# Reading the interface of a minibinder and an anti-sigma factor antagonist

The target is an anti-sigma factor antagonist from Rhodospirillales, possibly a single domain of it. Its site is a mostly helical surface that mixes hydrophobic, small and charged residues.

Target sequence: MNYKTEIADGTTTVEVTGRFTFGDHSSFRKLIEEVRGHDSSTLVLNIAGVDFIDSAGLGMLLLARDEGEKTNTTVVLRGAQGQVKRMLEVARFDTLFKLED

Starting minibinder, 69 residues: DAQEEKEEFIYLLGRLLKVLQKVAETSSPAFQRLVGQAEDAINQLAQGKIDPDTAISPFDAILEAAAKQ

Co-folded model of the target and the binder:
């Protein structure tokens, strides 16, 4: 996966692209550590550019949510489409995250 | 580092398992068996018998089965 981070008005927005799978765990941990240092109230993960997610990818999104709870940061998933959107639906992530188009 | 990663995957896969167990309540016996295999994989990971990459495989199987719908 690749990602790009922007910060504005208490919101950190991360644009994620490519595939989001088990092999991306170390990169994703670095992303979460970077976001934690920003002390934003909202983290937006823009995953419109992600074309594939596996169970490890879903698990890493849950890690991001749990880290947000520790720091009072709301985690929003934006732009899920195709296979990614179906995976979020199967895992009922609508009950766990704010989902945006 | 490796121990921290393992504990993170045990935790996160356990949460995903709870979601999938709820889906399994209204699913086929075949789907329920896959969810049982995922639970066994988490237990083996916690016991140090398998690594995180191996523990993820039964979860991927569940997602692929559900996505075929």
């Amino acid at each position: 996966m690749n990602y790009k981070t922007e910060i504005a008005d208490g919101t950190t927005t991360v644009e994620v692209t490519g595939r989001f799978t088990f092999g991306d765990h170390s990169s994703f941990r670095k992303l979460i550590e970077e976001v934690r240092g920003h002390d934003s109230s909202t983290l937006v993960l823009n995953i419109a550019g992600v074309d594939f997610i596996d169970s490890a990818g879903l698990g890493m999104l849950l890690l991001a949510r749990d880290e947000g709870e520790k720091t009072n940061t709301t985690v929003v998933l934006r732009g899920a489409q195709g296979q990614v959107k179906r995976m979020l639906e199967v895992a009922r992530f609508d009950t766990l995250f704010k989902l945006e188009d | 580092d490796a121990q921290e990663e393992k504990e993170e995957f045990i935790y996160l896969l356990g949460r995903l398992l709870k979601v999938l167990q709820k889906v399994a309540e209204t699913s086929s016996p075949a789907f329920q068996r896959l969810v049982g295999q995922a639970e066994d994989a988490i237990n083996q990971l916690a016991q140090g018998k398998i690594d995180p990459d191996t523990a993820i495989s039964p979860f991927d199987a569940i997602l692929e089965a559900a996505a075929k719908q």

The binder faces the site with helices 1 and 3. Each trial mutates the reference, meaning the best design so far, and mutations carry forward only when a variant becomes the new reference. All structures and changes in binding described here come from computation, not from experiment.

## Helix 1 and the far end of helix 3

Trial 1. Binder E4 has no stable target contact, V23 grazes target V90, and binder L63 rests against target S55, L58, M87 and V90. What does E4->K + V23->F + L63->F do?

Result: Predicted affinity falls sharply. F23 reaches target A91 and R92, F63 adds A91, and binder V19 loses it, while K4 stays clear. The two rings may crowd this patch.

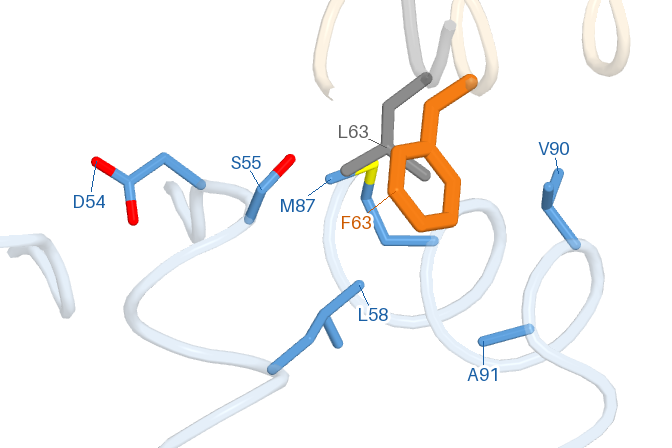
Binder L63->F is shown near target S55, L58, M87, V90 and A91, with the old side chain gray, the new one orange and target residues blue. Here and below, any dashes link polar atoms that lie close in one sampled model; the text goes by what most predictions agree on, which may be fewer bonds.

Trial 2. Binder Y11 hydrogen-bonds to target D66, and V23 lies at the edge of target V90. How does Y11->W + V23->T compare?

Result: It scores below the reference. W11 trades the hydrogen bond for packing against target L63, T23 brushes target R92, and binder V19 loses target A91. Either mutation could be responsible.

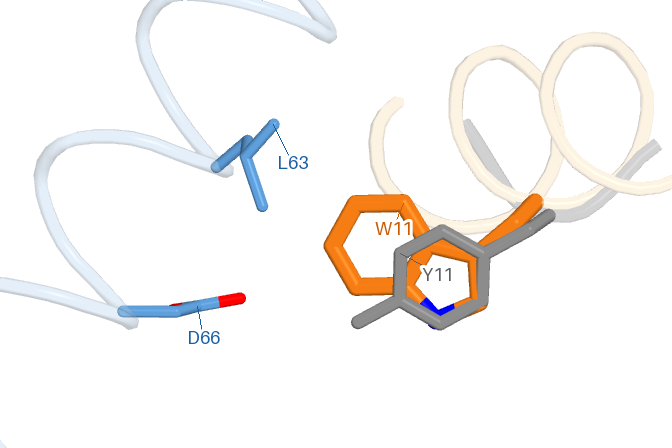
Binder Y11->W appears beside target L63 and D66, with the old binder overlaid on the new pose.

Trial 3. What about D1->A + Y11->V, which replaces a binder residue with no lasting contact and the tyrosine bonded to target D66?

Result: The pair is predicted to be tolerated. A1 stays off the target and V11 only skims target L63, suggesting that the hydrogen bond is dispensable.

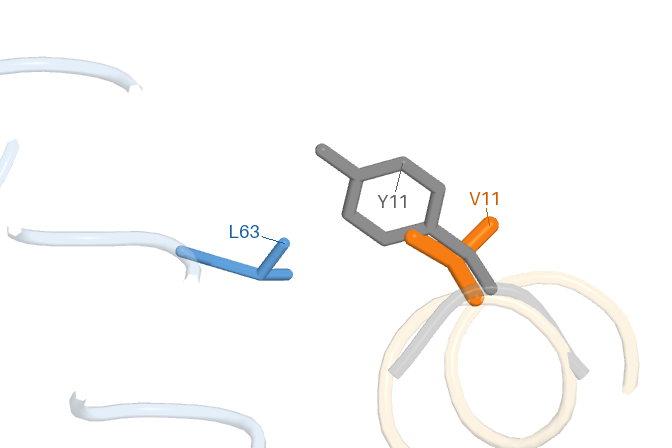
Binder Y11->V appears beside target L63, with the old binder overlaid on the new pose.

Trial 4. Binder E5 touches target H25, L16 sits against target S55 and L62, and V19 meets target A91. What follows from E5->L + L16->R + V19->F?

Result: Predicted affinity is far lower, and no reliable bound arrangement emerges. Charge at position 16 or bulk at 19 could disrupt hydrophobic packing, but there are no contacts to confirm this.

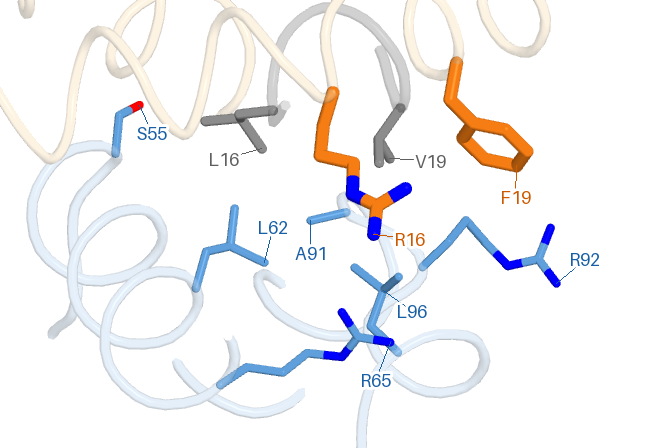
Binder L16->R + V19->F is overlaid on the earlier pose, near target S55, L62, A91 and L96.

## Helix 1 across target G59, L62 and L63

Trial 5. Binder E8 lightly touches target H25, R29 and L63, Y11 bonds to target D66, and L12 covers target G59 and L63. Where does E8->Q + Y11->R + L12->N land?

Result: It scores above the reference and takes its place. Q8 grazes target L63, R11 has no stable partner, and N12 keeps target G59. Binder R15 now lies against target L63 and is no longer close to target R65. Reduced repulsion may help, though no single mutation can be credited.

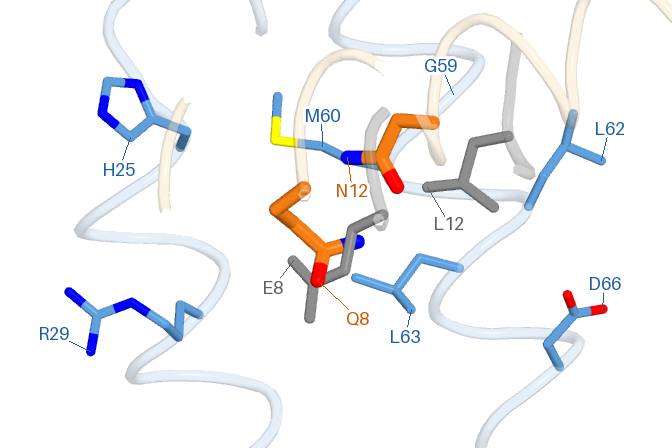
Binder L12->N + E8->Q is shown with target H25, R29, G59 and L63.

Trial 6. Binder F9 meets target F22, and V19 now nestles among target L62, A91 and L96. Binder D60 hydrogen-bonds to the side chain and backbone of target S55, near the like-charged target D54. How does F9->W + V19->Y + D60->T fare?

Result: The set is predicted to be very damaging, and the binder cannot be placed with confidence. Overfilling the space around position 19 or losing the aspartate's hydrogen bonds are plausible causes.

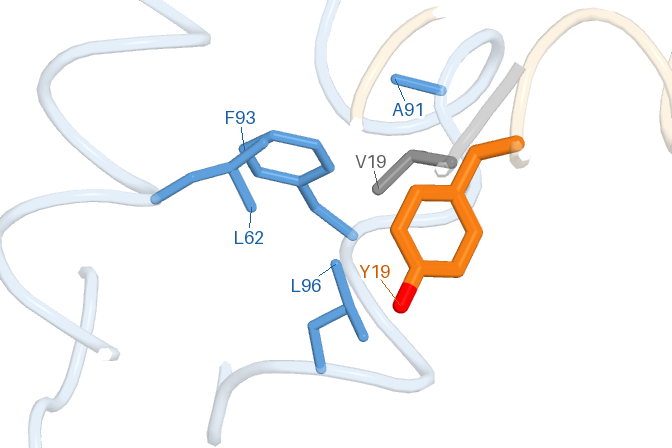
Binder V19->Y is shown among target L62, A91, F93 and L96.

Trial 7. Binder E5 skims target H25 and S26, N12 touches target G59, and L16 contacts target S55, L58 and L62. What happens with E5->N + N12->Y + L16->S?

Result: Predicted affinity falls steeply, leaving no dependable model of the complex. Serine probably gives up the leucine's packing, and tyrosine may be too large over target G59.

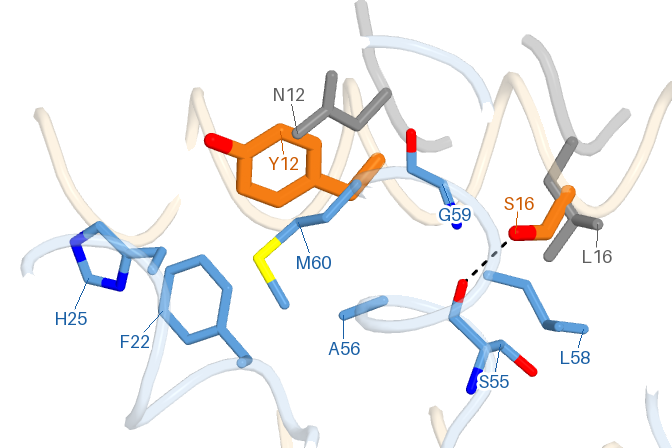
Binder N12->Y + L16->S is shown near target F22, S55, L58 and G59.

Trial 8. With binder E5 at the fringe of target H25 and S26, and V19 against target L62, A91 and L96, what does E5->L + V19->A bring?

Result: Predicted affinity is lower. L5 only brushes target S26 and R29, and A19 scarcely reaches target A91 and L96. Binder L20 and V23 pick up A91, but alanine probably leaves the valine's space underfilled.

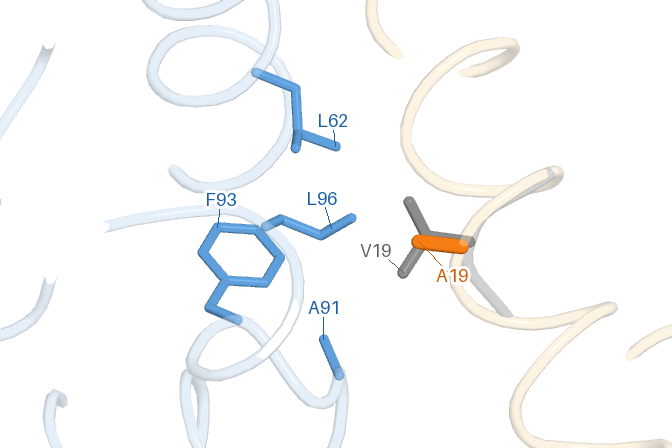
Binder V19->A is shown facing target L62, A91, F93 and L96.

Trial 9. Binder R15 lies along target L62 and L63 and forms a salt bridge with target D66, while P52 touches target F22. What is the effect of R15->F + P52->Y?

Result: The variant scores far below the reference. F15 retains only target L62, Y52 still meets F22, and binder Q8 gains target L63. The cost could come from reduced contact at position 15 or from replacing a compact proline in helix 3.

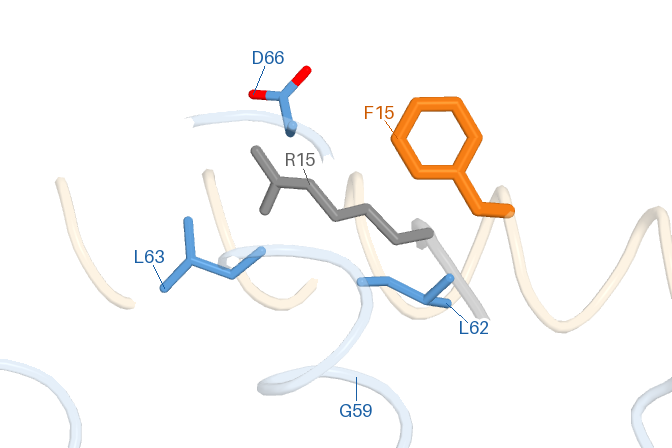
Binder R15->F is shown with target G59, L62, L63 and D66.

Trial 10. Binder E5 grazes target H25 and S26, R15 pairs with target D66, and L16 rests on target S55, L58 and L62. How does E5->F + R15->M + L16->E turn out?

Result: Predicted affinity is much lower, and the binding geometry is uncertain. Burying a carboxylate against leucines is generally costly, making E16 a reasonable suspect.

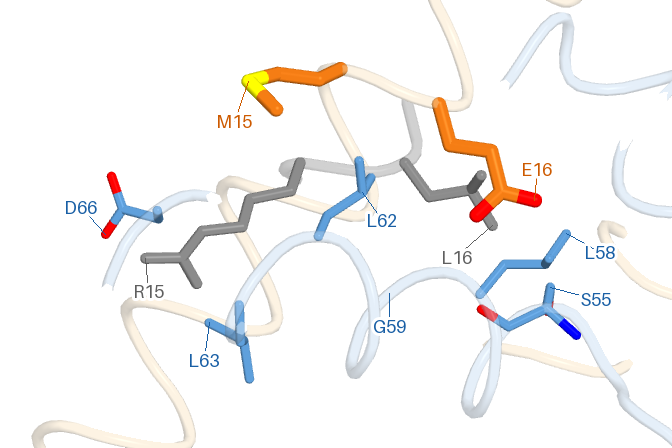
Binder L16->E + R15->M is shown near target S55, L58, L62 and D66.

## Around target F22, H25 and R29

Trial 11. Binder Q8 makes glancing contact with target L63, and F9 leans on target F22. What comes of Q8->E + F9->A?

Result: Predicted affinity rises, and this becomes the reference. E8 meets target H25, and A9 still touches F22. Binder E4 gains a salt bridge with target R29, E5 reaches F22 and N12 reaches target M60, although binder I56 loses target S55. Removing the ring may let helix 1 settle more snugly, but the glutamate could also contribute.

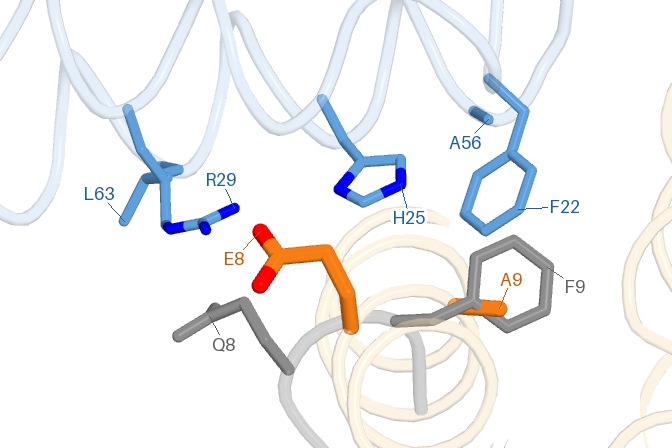
Binder Q8->E + F9->A is shown with target F22, H25 and R29.

Trial 12. Binder N12 contacts target G59 and M60, whereas P58 has no regular target partner. What does N12->L + P58->R do?

Result: The pair is predicted to be strongly advantageous and is carried into the new reference. L12 spans target F22, A56, G59, M60 and L63, while R58 stays off the target. Binder E5 gains a hydrogen bond to target H25, though the E4 salt bridge and helix 3's packing against target V90 are lost.

Leucine plausibly fills a hydrophobic hollow over the glycine. Yet trial 5 improves while removing it, so its value may depend on neighbours such as binder A9, and R58 may help indirectly.

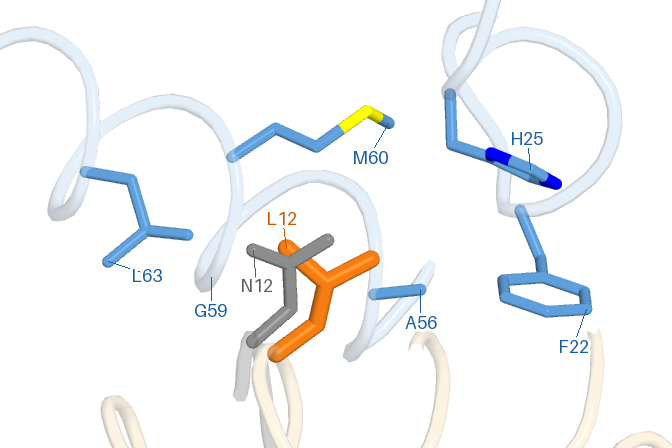
Binder N12->L is shown among target F22, A56, G59, M60 and L63.

Trial 13. Binder R11 now touches target L63, while D53 and A66 just reach target F22 and V90, respectively. How does R11->D + D53->H + A66->L compare?

Result: Predicted affinity is about the same. D11 forms a salt bridge with target R29, H53 settles against F22, and L66 against V90. These gains may be offset as binder L12 loses target L63 and binder R15 exchanges one positive neighbour, target R65, for another, R29.

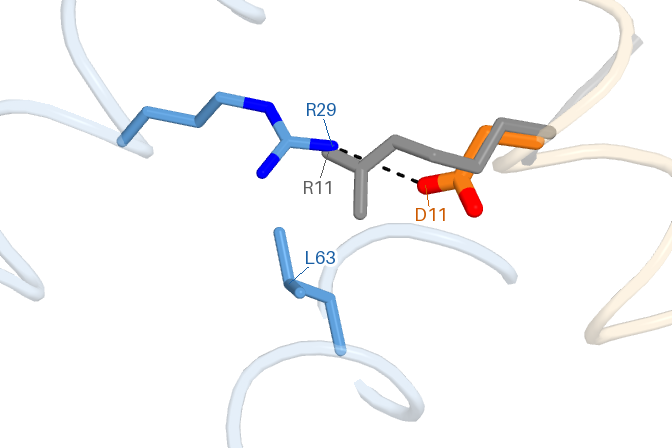
Binder R11->D is shown with target R29 and L63.

## From target S55 to the patch at V90, A91 and R92

Trial 14. Binder F59 rests on target S55, and A66 skims target V90. What changes with F59->W + A66->L?

Result: The variant scores about level with the reference. W59 keeps S55, binder L63 joins it there, and L66 meets V90. The added contact brings no evident benefit.

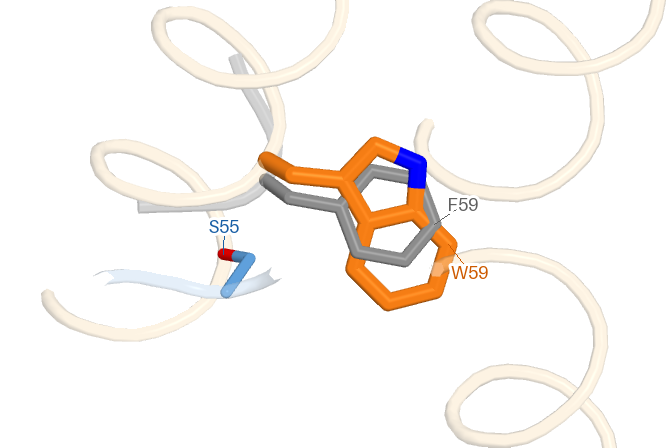
Binder F59->W is shown beside target S55.

Trial 15. Binder E5 touches target F22 and hydrogen-bonds to target H25. Binder R15 covers target L62 and L63 and bridges to D66, again near target R65. What follows from E5->Q + R15->I?

Result: Together they are predicted to be tolerated. Q5 preserves the glutamate's contacts and I15 keeps both leucines, though binder V19 loses target A91. Packing at position 15 may matter more than charge, or relief from R65 may balance the lost salt bridge.

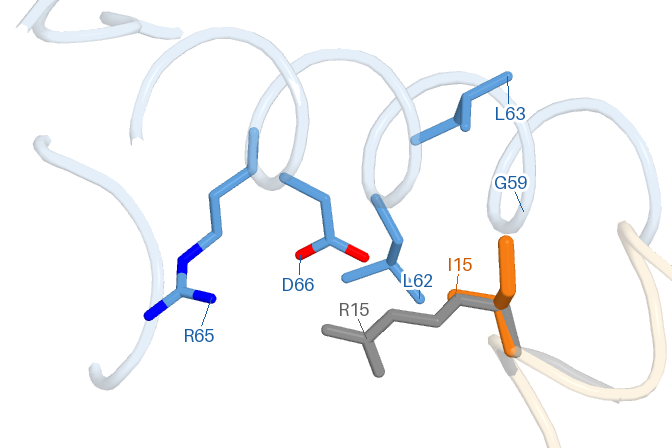
Binder R15->I is shown with target L62, L63, R65 and D66.

Trial 16. Binder V23 lies against target R92, and binder L63 against target M87. Where does V23->A + L63->P land?

Result: Predicted affinity falls. A23 hardly reaches R92, while P63 touches target M87 and V90. Proline lacks the backbone hydrogen that a helix uses for bonding, so it may distort helix 3, and reduced packing at position 23 could add to the cost.

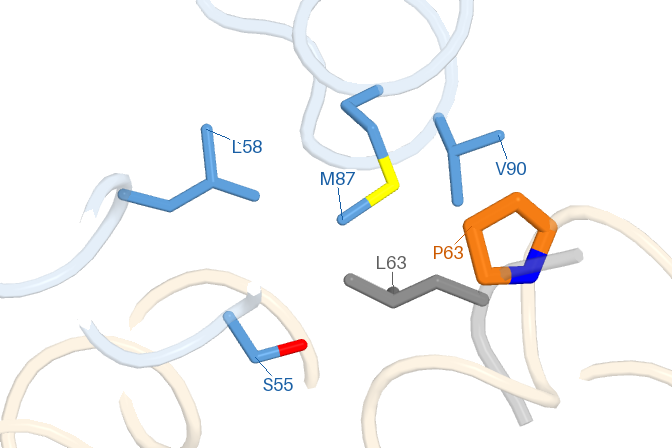
Binder L63->P is shown near target S55, L58, M87 and V90.

Trial 17. Binder E5 engages target F22 and H25, L16 contacts target S55, L58 and L62, and L20 meets target A91. How does E5->Q + L16->F + L20->F fare?

Result: The combination is predicted to be damaging. Q5 loses the bond to H25, F16 exchanges S55 for A91, and F20 has no lasting contact. Binder L12 also loses target G59, and V19 loses A91. Since Q5 is accommodated in trial 15, the bulky rings are the likelier cause.

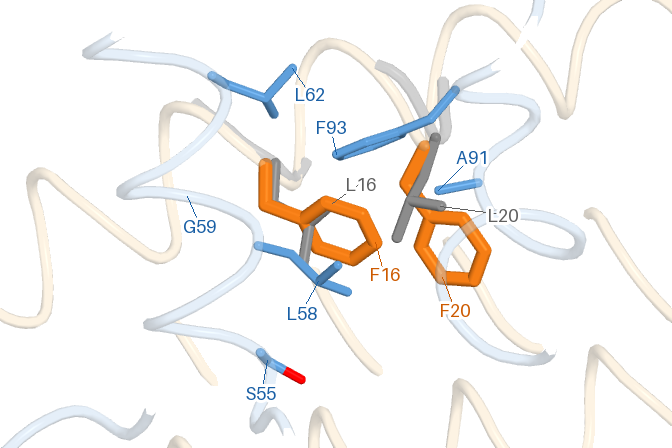
Binder L16->F + L20->F is shown with target S55, L58, L62 and A91.

Trial 18. Binder V23 contacts target R92, and A67 brushes target M87 and V90. What does V23->M + A67->S bring?

Result: Predicted affinity is essentially unchanged. M23 keeps R92 and adds target A91 as binder V19 and L20 lose it, while S67 grazes V90. The packing seems merely to be redistributed.

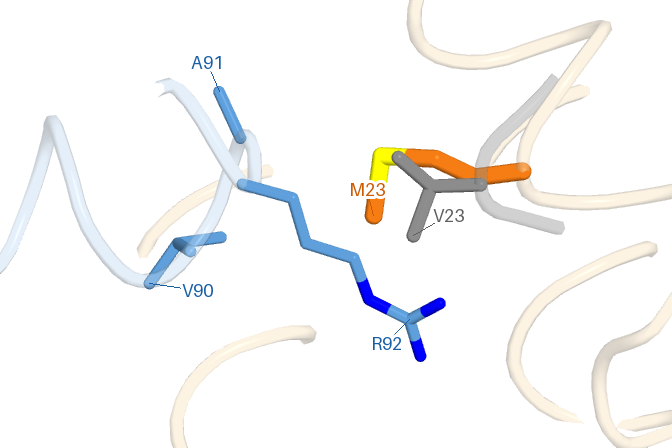
Binder V23->M is shown beside target V90, A91 and R92.

## The whole interface

The best design in the series comes from trial 12, with predicted affinity far higher than at the start. It differs from the starting binder by F9->A + Y11->R + P58->R, since positions 8 and 12 return to their original residues.

Final sequence: DAQEEKEEAIRLLGRLLKVLQKVAETSSPAFQRLVGQAEDAINQLAQGKIDPDTAISRFDAILEAAAKQ

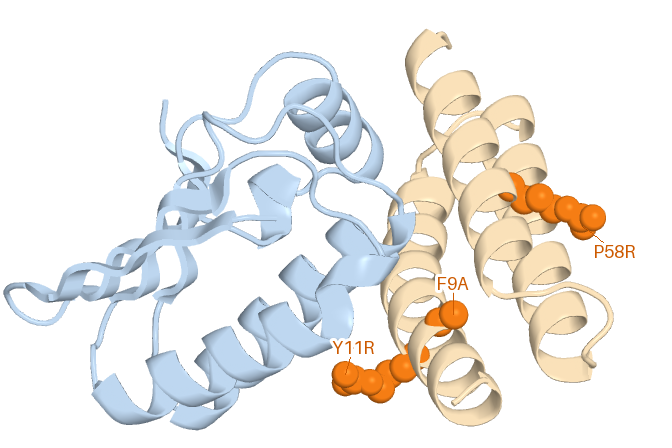
The final complex is shown with the target pale blue, the binder pale orange and side chains that differ from the start as orange spheres.

The predictions favor a stripe of medium-sized aliphatic side chains on binder helix 1: leucine at 12 over target G59 and its neighbours, leucine at 16 against target S55, L58 and L62, and valine at 19 among target L62, A91 and L96. Near target F22 and H25, they favor a small residue at 9, with glutamate at 8 and glutamate or glutamine at 5. Position 15 accepts arginine or isoleucine, both covering target L62 and L63, and position 11 needs no bond to target D66.

On helix 3, the favored design keeps P52 and I56 against target F22, D60 hydrogen-bonded to target S55, binder L63 on target M87, and E64 paired with target R86, although no trial isolates their contributions.

Because the mutations come in groups, the cautions are inferences. The predictions argue against charged or small polar residues at 16, shrinking 19, proline at 63, and aromatic rings crowded toward target L62 and A91.